# Editing a minibinder against a DUF1798 family protein

The target is a DUF1798 family protein from Bacillaceae.

Target sequence: MYEQLRRLTNELLKYNDEILQIAEKAVNSHEQPDFFQQVKPFADAVSQTVEKWRQEALAWIRTERPQHVHSQQIEATSENIEKIVVEAFYPAVKLRRLKQFHQSIDYTLTLVSERLEMRSNQ

Starting binder: MKKKLIEKLKKIMKALAKYMEEKGIPISDIAKKVIKEVLEALDKGDPKAIIHLIKILKLLLTEEGILSNGEVRRLMKELEKYVKELEEEEKKQ

A model of the two together, with the target as the first chain:
Amino acid sequence: MYEQLRRLTNELLKYNDEILQIAEKAVNSHEQPDFFQQVKPFADAVSQTVEKWRQEALAWIRTERPQHVHSQQIEATSENIEKIVVEAFYPAVKLRRLKQFHQSIDYTLTLVSERLEMRSNQ
Amino acid sequence: MKKKLIEKLKKIMKALAKYMEEKGIPISDIAKKVIKEVLEALDKGDPKAIIHLIKILKLLLTEEGILSNGEVRRLMKELEKYVKELEEEEKKQ
């Protein structure tokens, strides 16, 4: 039950780490990102996963009412991922601020994963 | 309604690029590439790309200190106004 939500959550955890790695490289890189060949394809792939995850997570919350996971956290996490996925490619990115977004996103995704594991063991 | 917003953005973006070139405003190679990409996205009529790229352009010009120029700042404010309207149209489906 909820295998797709579990898979999407794990996928977003990986994307969130990739976004941070991209930002760390961008701060130290002389390369000029190519928006249409590099940035847009990655941002589109992440956005597609975020939208599916958001729909599945909201439906899960409505049905199962997991402890301490609220729809506002799902919406905020979705918005935060969409905000940072593009900015991460550019050397003007404020790495400290992006790390704060990364931490907030990681917290919510991990919480969702933990609540799904609790249901799976029961 | 999106076409009218995109046409306004195109006019403003061309004016901004022309002004910076005529005044010899020094901008980075990355910012130059983003300007070309904004114009390409505007020609394609791709609202999501337009929104992303104009936000990136503001970030770059801010970090390069170029928004201290009053005309650049004025044109960027106009771009941001219509980008916000385009974002709201994208949310309505």

Every structure and outcome here comes from a computed prediction of the interface, with no affinity measured.

## A49M

This edit in the binder's third helix is expected to hurt. Alanine rests against the target's F35, while methionine also reaches its F36 and K40. The added contacts bring no benefit, suggesting that this spot has little room for bulk.

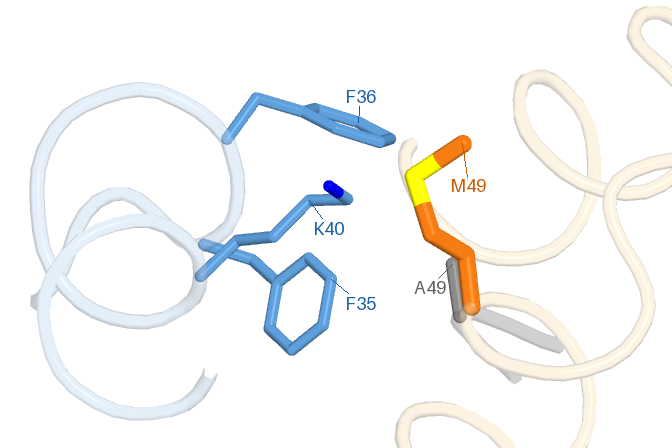
A49M beside target F35, F36 and K40, with the old side chain gray, the new one orange and target residues blue. Here and below, any dashes link polar atoms that lie close in one sampled model; a bond that most other predictions lack is treated as absent in the text.

## L53Y

One turn along the helix, tyrosine is expected to hurt badly. The original leucine also lies against target F35, but the mutant cannot be placed reliably on the target. A larger ring with a polar tip may fit this hydrophobic spot poorly.

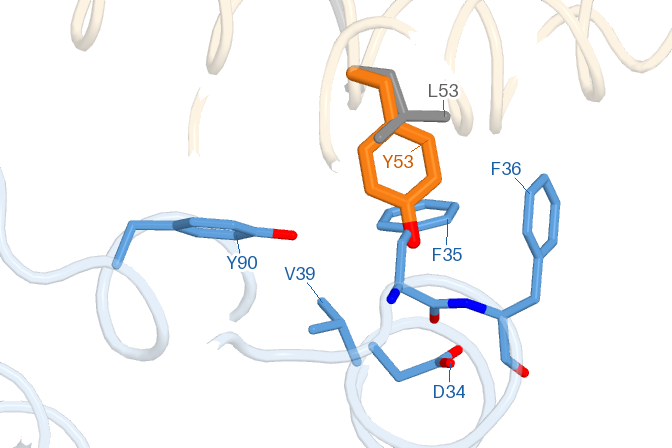
L53Y overlaid on the earlier pose, near target F35, V39 and Y90.

## K44V, A49M, L59W and L60W

Together, these edits are expected to hurt severely. Beforehand, binder A49 meets target F35 and binder L59 meets target A92, while K44 and L60 only graze the target's F36 and A92, respectively. No dependable complex emerges afterward. A49M is unfavorable alone, and the adjacent tryptophans may add crowding.

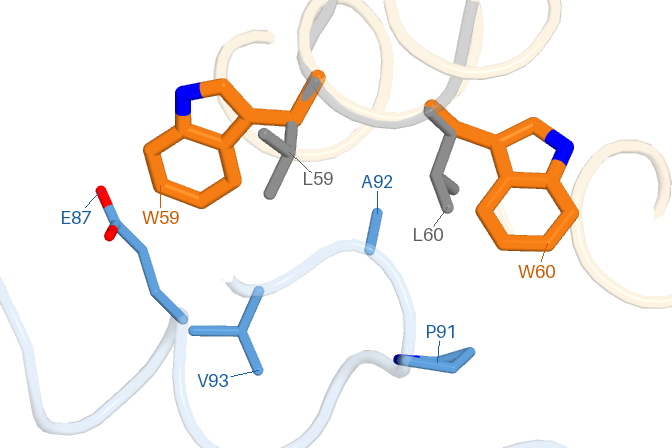
L59W and L60W overlaid on the earlier pose, near target E87, P91, A92 and V93.

## K33M, V34S, A49P and E63D

This mutant is expected to hurt a great deal, and its position on the target is uncertain. Binder K33 and E63 originally form salt bridges with target D34 and K94, and binder V34 brushes target Y90. Removing one charge, shortening the other side chain or putting proline in a helix beside target F35 could each contribute.

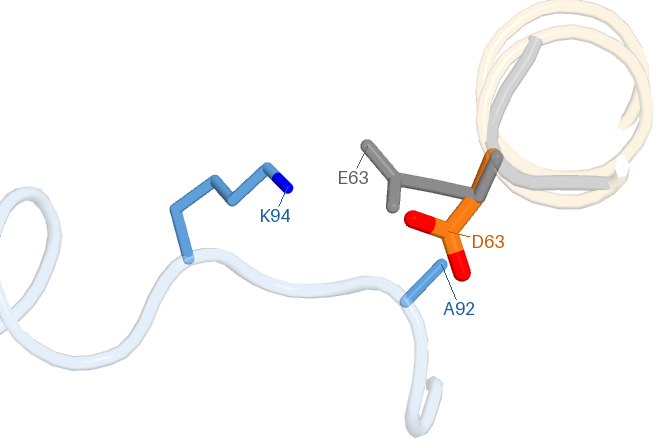
E63D overlaid on the earlier pose, near target A92 and K94.

## I30S

Serine at this second-helix position is expected to make little difference. Isoleucine's packing against target Q32 and P91 gives way to a hydrogen bond with Q32, and binder K33 gains one to the backbone of target P33. Polar contacts seem to offset the lost packing. The starting design remains the running best.

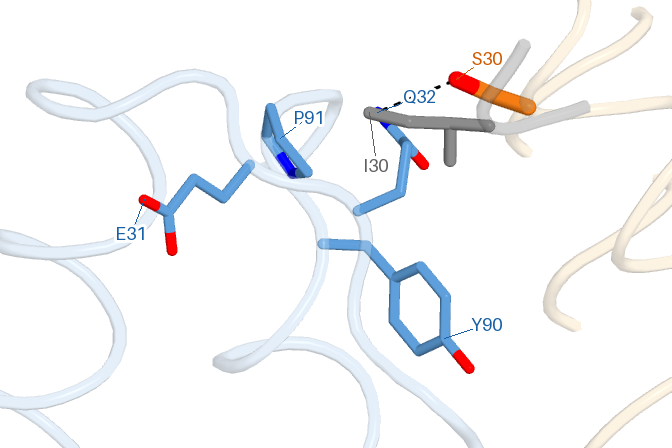
I30S beside target Q32, Y90 and P91.

## I30A, K33E, L53R and E63K

The combination is expected to hurt greatly, and the binder docks differently. Its residue 53 leaves target F35 to hydrogen-bond with target Q32 and P33, while residue 63 trades its salt bridge with target K94 for one with target E82. Binder A30 now meets target E87 and Y90, and binder E33 meets target A92. Reversing both bridging charges while charging a hydrophobic contact probably undermines the original arrangement.

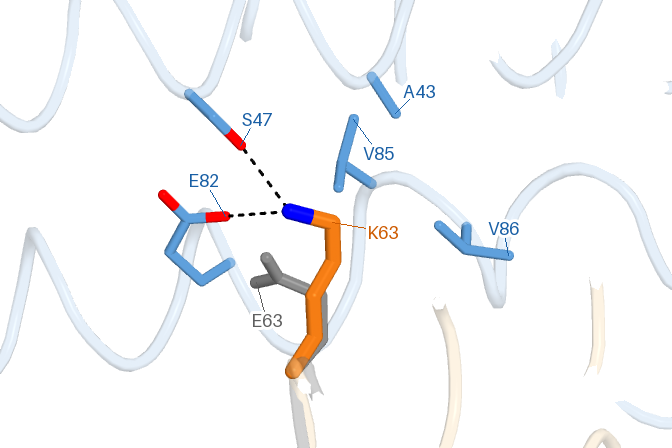
E63K near target S47, E82, V85 and V86, with the old binder overlaid on the new pose.

## D29E, E37K, D46Q and A49I

These edits are expected to hurt sharply. In the running best, E37 lies against target F35 and F36 and hydrogen-bonds to the F35 backbone, with binder A49 also touching F35. Binder D29 and D46 only skim target Q32 and K40. The mutant has no trustworthy placement, so the edits around F35 are suspects only.

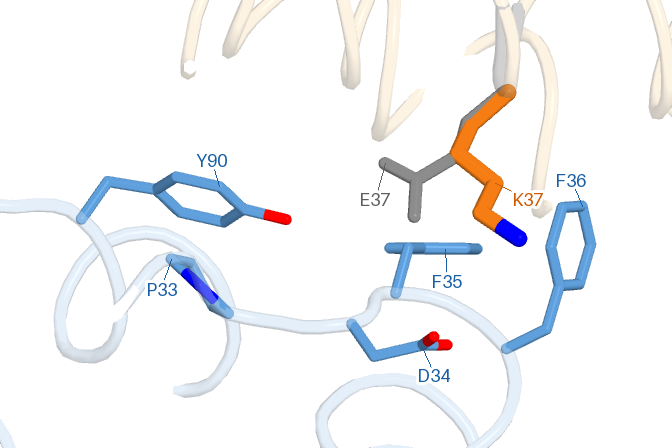
E37K overlaid on the earlier pose, near target D34, F35 and F36.

## E37R

Arginine here is expected to hurt badly. Binder E37 sits near the similarly charged target D34, so a positive charge might look attractive. Yet arginine forms no salt bridge and loses both the packing and the backbone hydrogen bond with target F35, keeping only F36. Neighboring contacts shift too, with binder E40 leaving target F36.

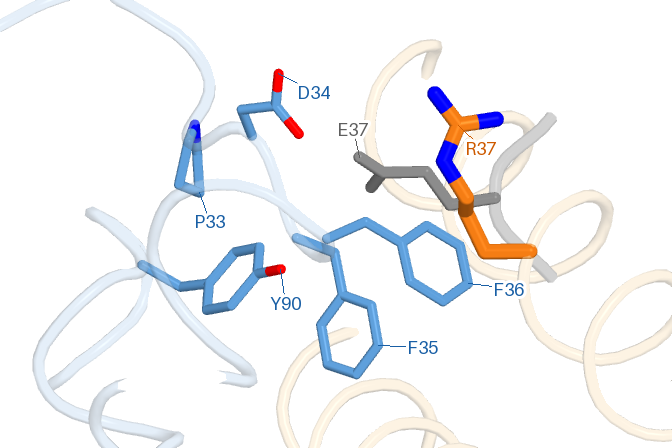
E37R beside target D34, F35 and F36.

## E37D, E40R, K44Q and L60K

This set is expected to be roughly neutral and is not kept. Binder D37 and R40 contact target F36, which Q44 only grazes. Binder K60 gains target Y90, while the salt bridge to target K94 disappears. Aspartate loses the same F35 contacts as arginine, hinting that negative charge at position 37 matters more than that hydrogen bond, although the other edits could be compensating.

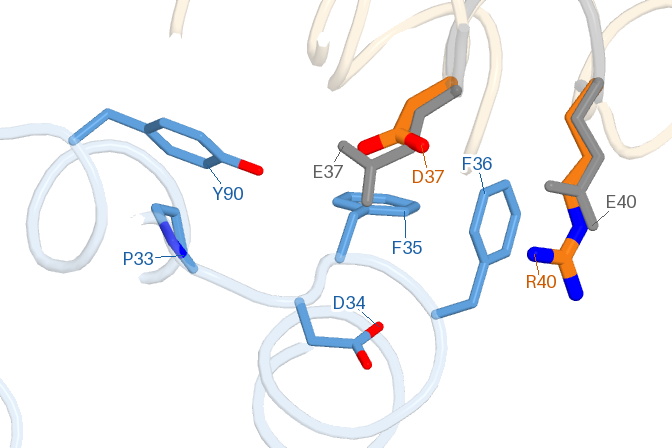
E37D and E40R beside target D34, F35 and F36.

## E37M

Methionine is expected to hurt severely. Where glutamate sat against target F35 and F36, the mutant finds no reliable fit. Removing the apparent repulsion from target D34 is evidently no advantage, which again suggests a preference for an acid.

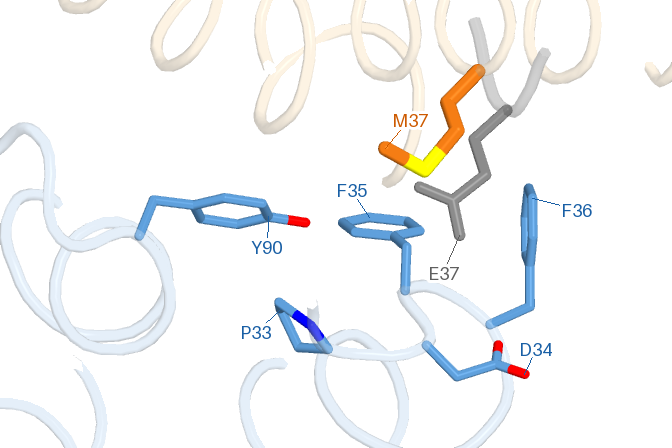
E37M beside target D34, F35 and F36.

## L59K

This third-helix edit is expected neither to help nor to hurt. Leucine touches target A92, whereas lysine reaches target V93 and forms a salt bridge with target E87. It also approaches the target's positive R97, which may cancel the gain. The running best is unchanged.

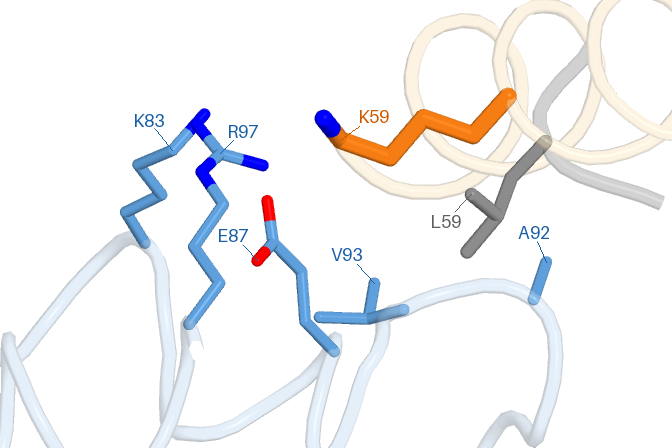
L59K beside target E87, A92, V93 and R97.

## A49S

Serine at position 49 is expected to help. Like alanine, it sits against target F35, and it stays small where methionine seemed too large. Its hydroxyl shows no hydrogen bond to the target, so its own contacts do not explain the gain. A49S is carried forward as the running best.

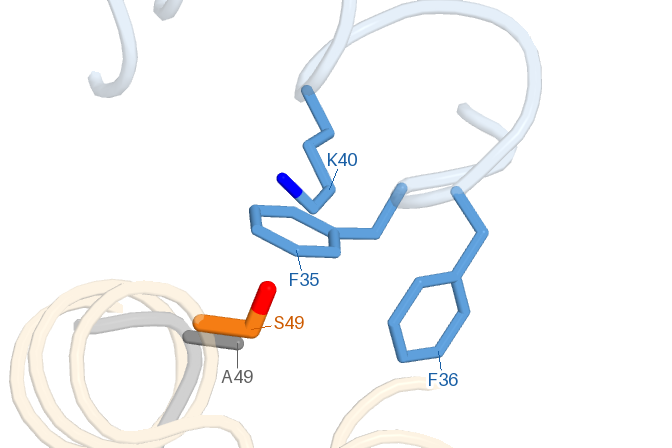
A49S beside target F35, F36 and K40.

## I56W

Added to A49S, this third-helix edit is expected to hurt greatly. Isoleucine nestles against target V86, E87 and Y90, but tryptophan keeps only Y90. The binder also loses packing against target P91 and A92, as though the large ring props the surfaces apart.

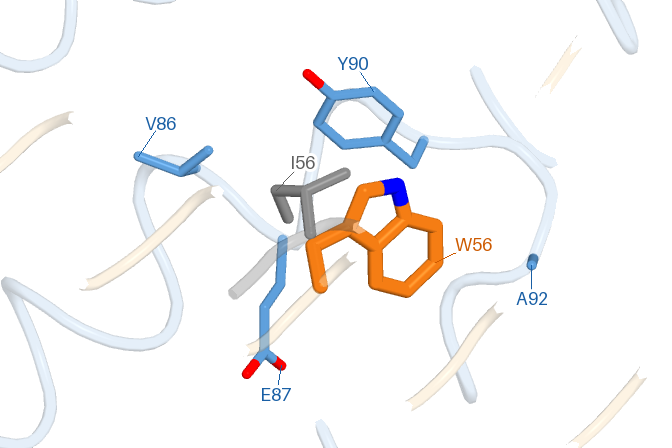
I56W beside target V86, E87, Y90 and A92.

## I30V, E37D, L59M and Q93S

Little change is expected from this mutant, which is not kept. Binder V30 retains target Y90 and P91 but loses Q32, and binder M59 adds target E87. Binder D37 holds only target F36, the salt bridge to target D34 is lost, and the binder's last residue makes no lasting contact either way. Aspartate at 37 again appears tolerable alongside other edits.

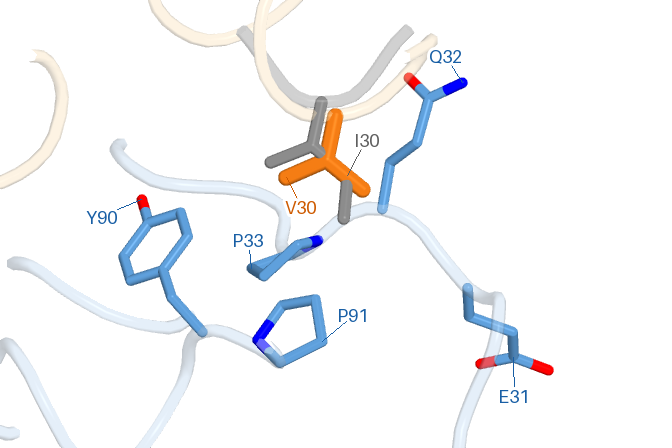
I30V beside target Q32, Y90 and P91.

## E40R

Alone, this second-helix charge reversal is expected to have little effect. Both side chains lean on target F36, so the contact probably relies on their carbon stems rather than their charges. The running best still carries only A49S.

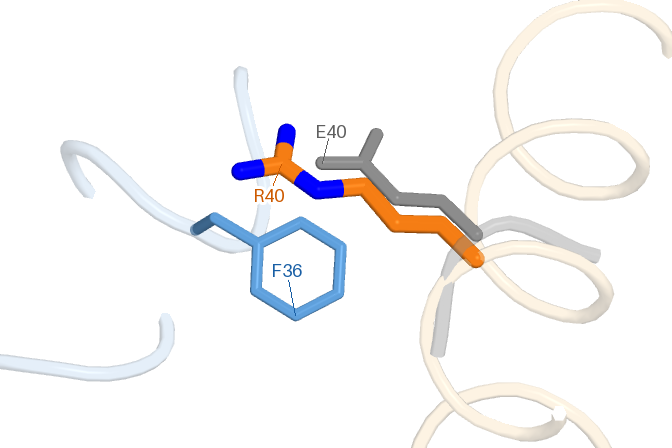
E40R beside target F36.

## E40R, L42T, H52W and L59M

As a group, these edits are expected to help, and all are kept. Binder H52 touched target F35 and V86. Tryptophan retains both, adds target A43 and S47, and hydrogen-bonds to the backbone of target E82. Binder M59 extends from target A92 to E87 and Y90, binder R40 stays on target F36, and position 42 remains without stable contact.

Elsewhere, binder K44 settles against target F36, and binder K48 forms a salt bridge with target E82. Tryptophan's broad ring and hydrogen-bonding NH offer a plausible explanation, but no mutant isolates H52W, so the credit belongs to the set.

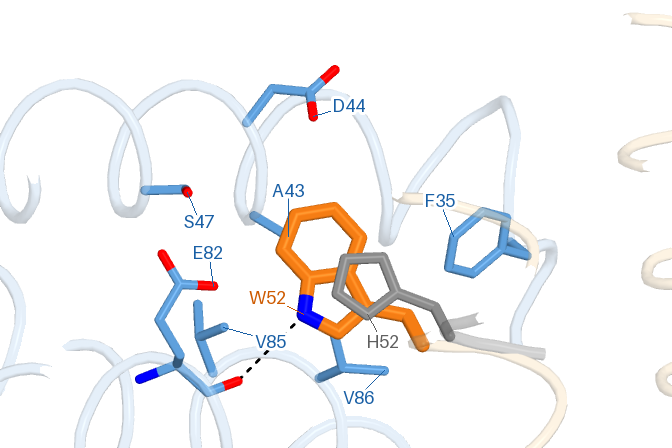
H52W beside target F35, A43, S47, E82 and V86.

## A49S with E40R, L42T, H52W and L59M

The best design overall combines these five edits. It is predicted to improve on the start, and its interface is modelled with confidence.

Final binder: MKKKLIEKLKKIMKALAKYMEEKGIPISDIAKKVIKEVLRATDKGDPKSIIWLIKILKMLLTEEGILSNGEVRRLMKELEKYVKELEEEEKKQ

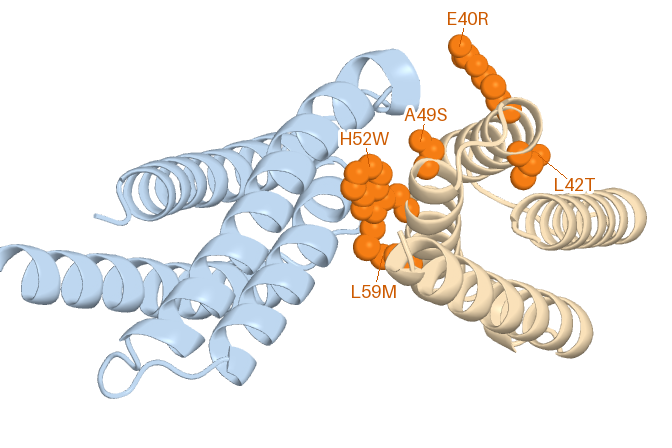
The final complex, with the target pale blue, the binder pale orange and side chains that differ from the start as orange spheres.

## What this target wants from a binder

The predictions favor two helices that surround the target's F35 and extend across its V86, Y90 and A92. Around F35, the binder does best with an acid at 37, a small serine at 49 and leucine at 53. Tryptophan at 52 is favored with its companion edits, while position 56 prefers the more compact isoleucine.

Binder positions 30, 40 and 59 accept varied side chains. The best model also pairs binder K33, D46, K48 and E63 with target D34, K40, E82 and K94, respectively, though the D34 and K94 bridges each vanish in a neutral mutant.

The predictions disfavor bulk at 49, large aromatic rings at 53 or 56, positive or hydrophobic residues at 37, and reversing the charges at 33 and 63 together with charging position 53.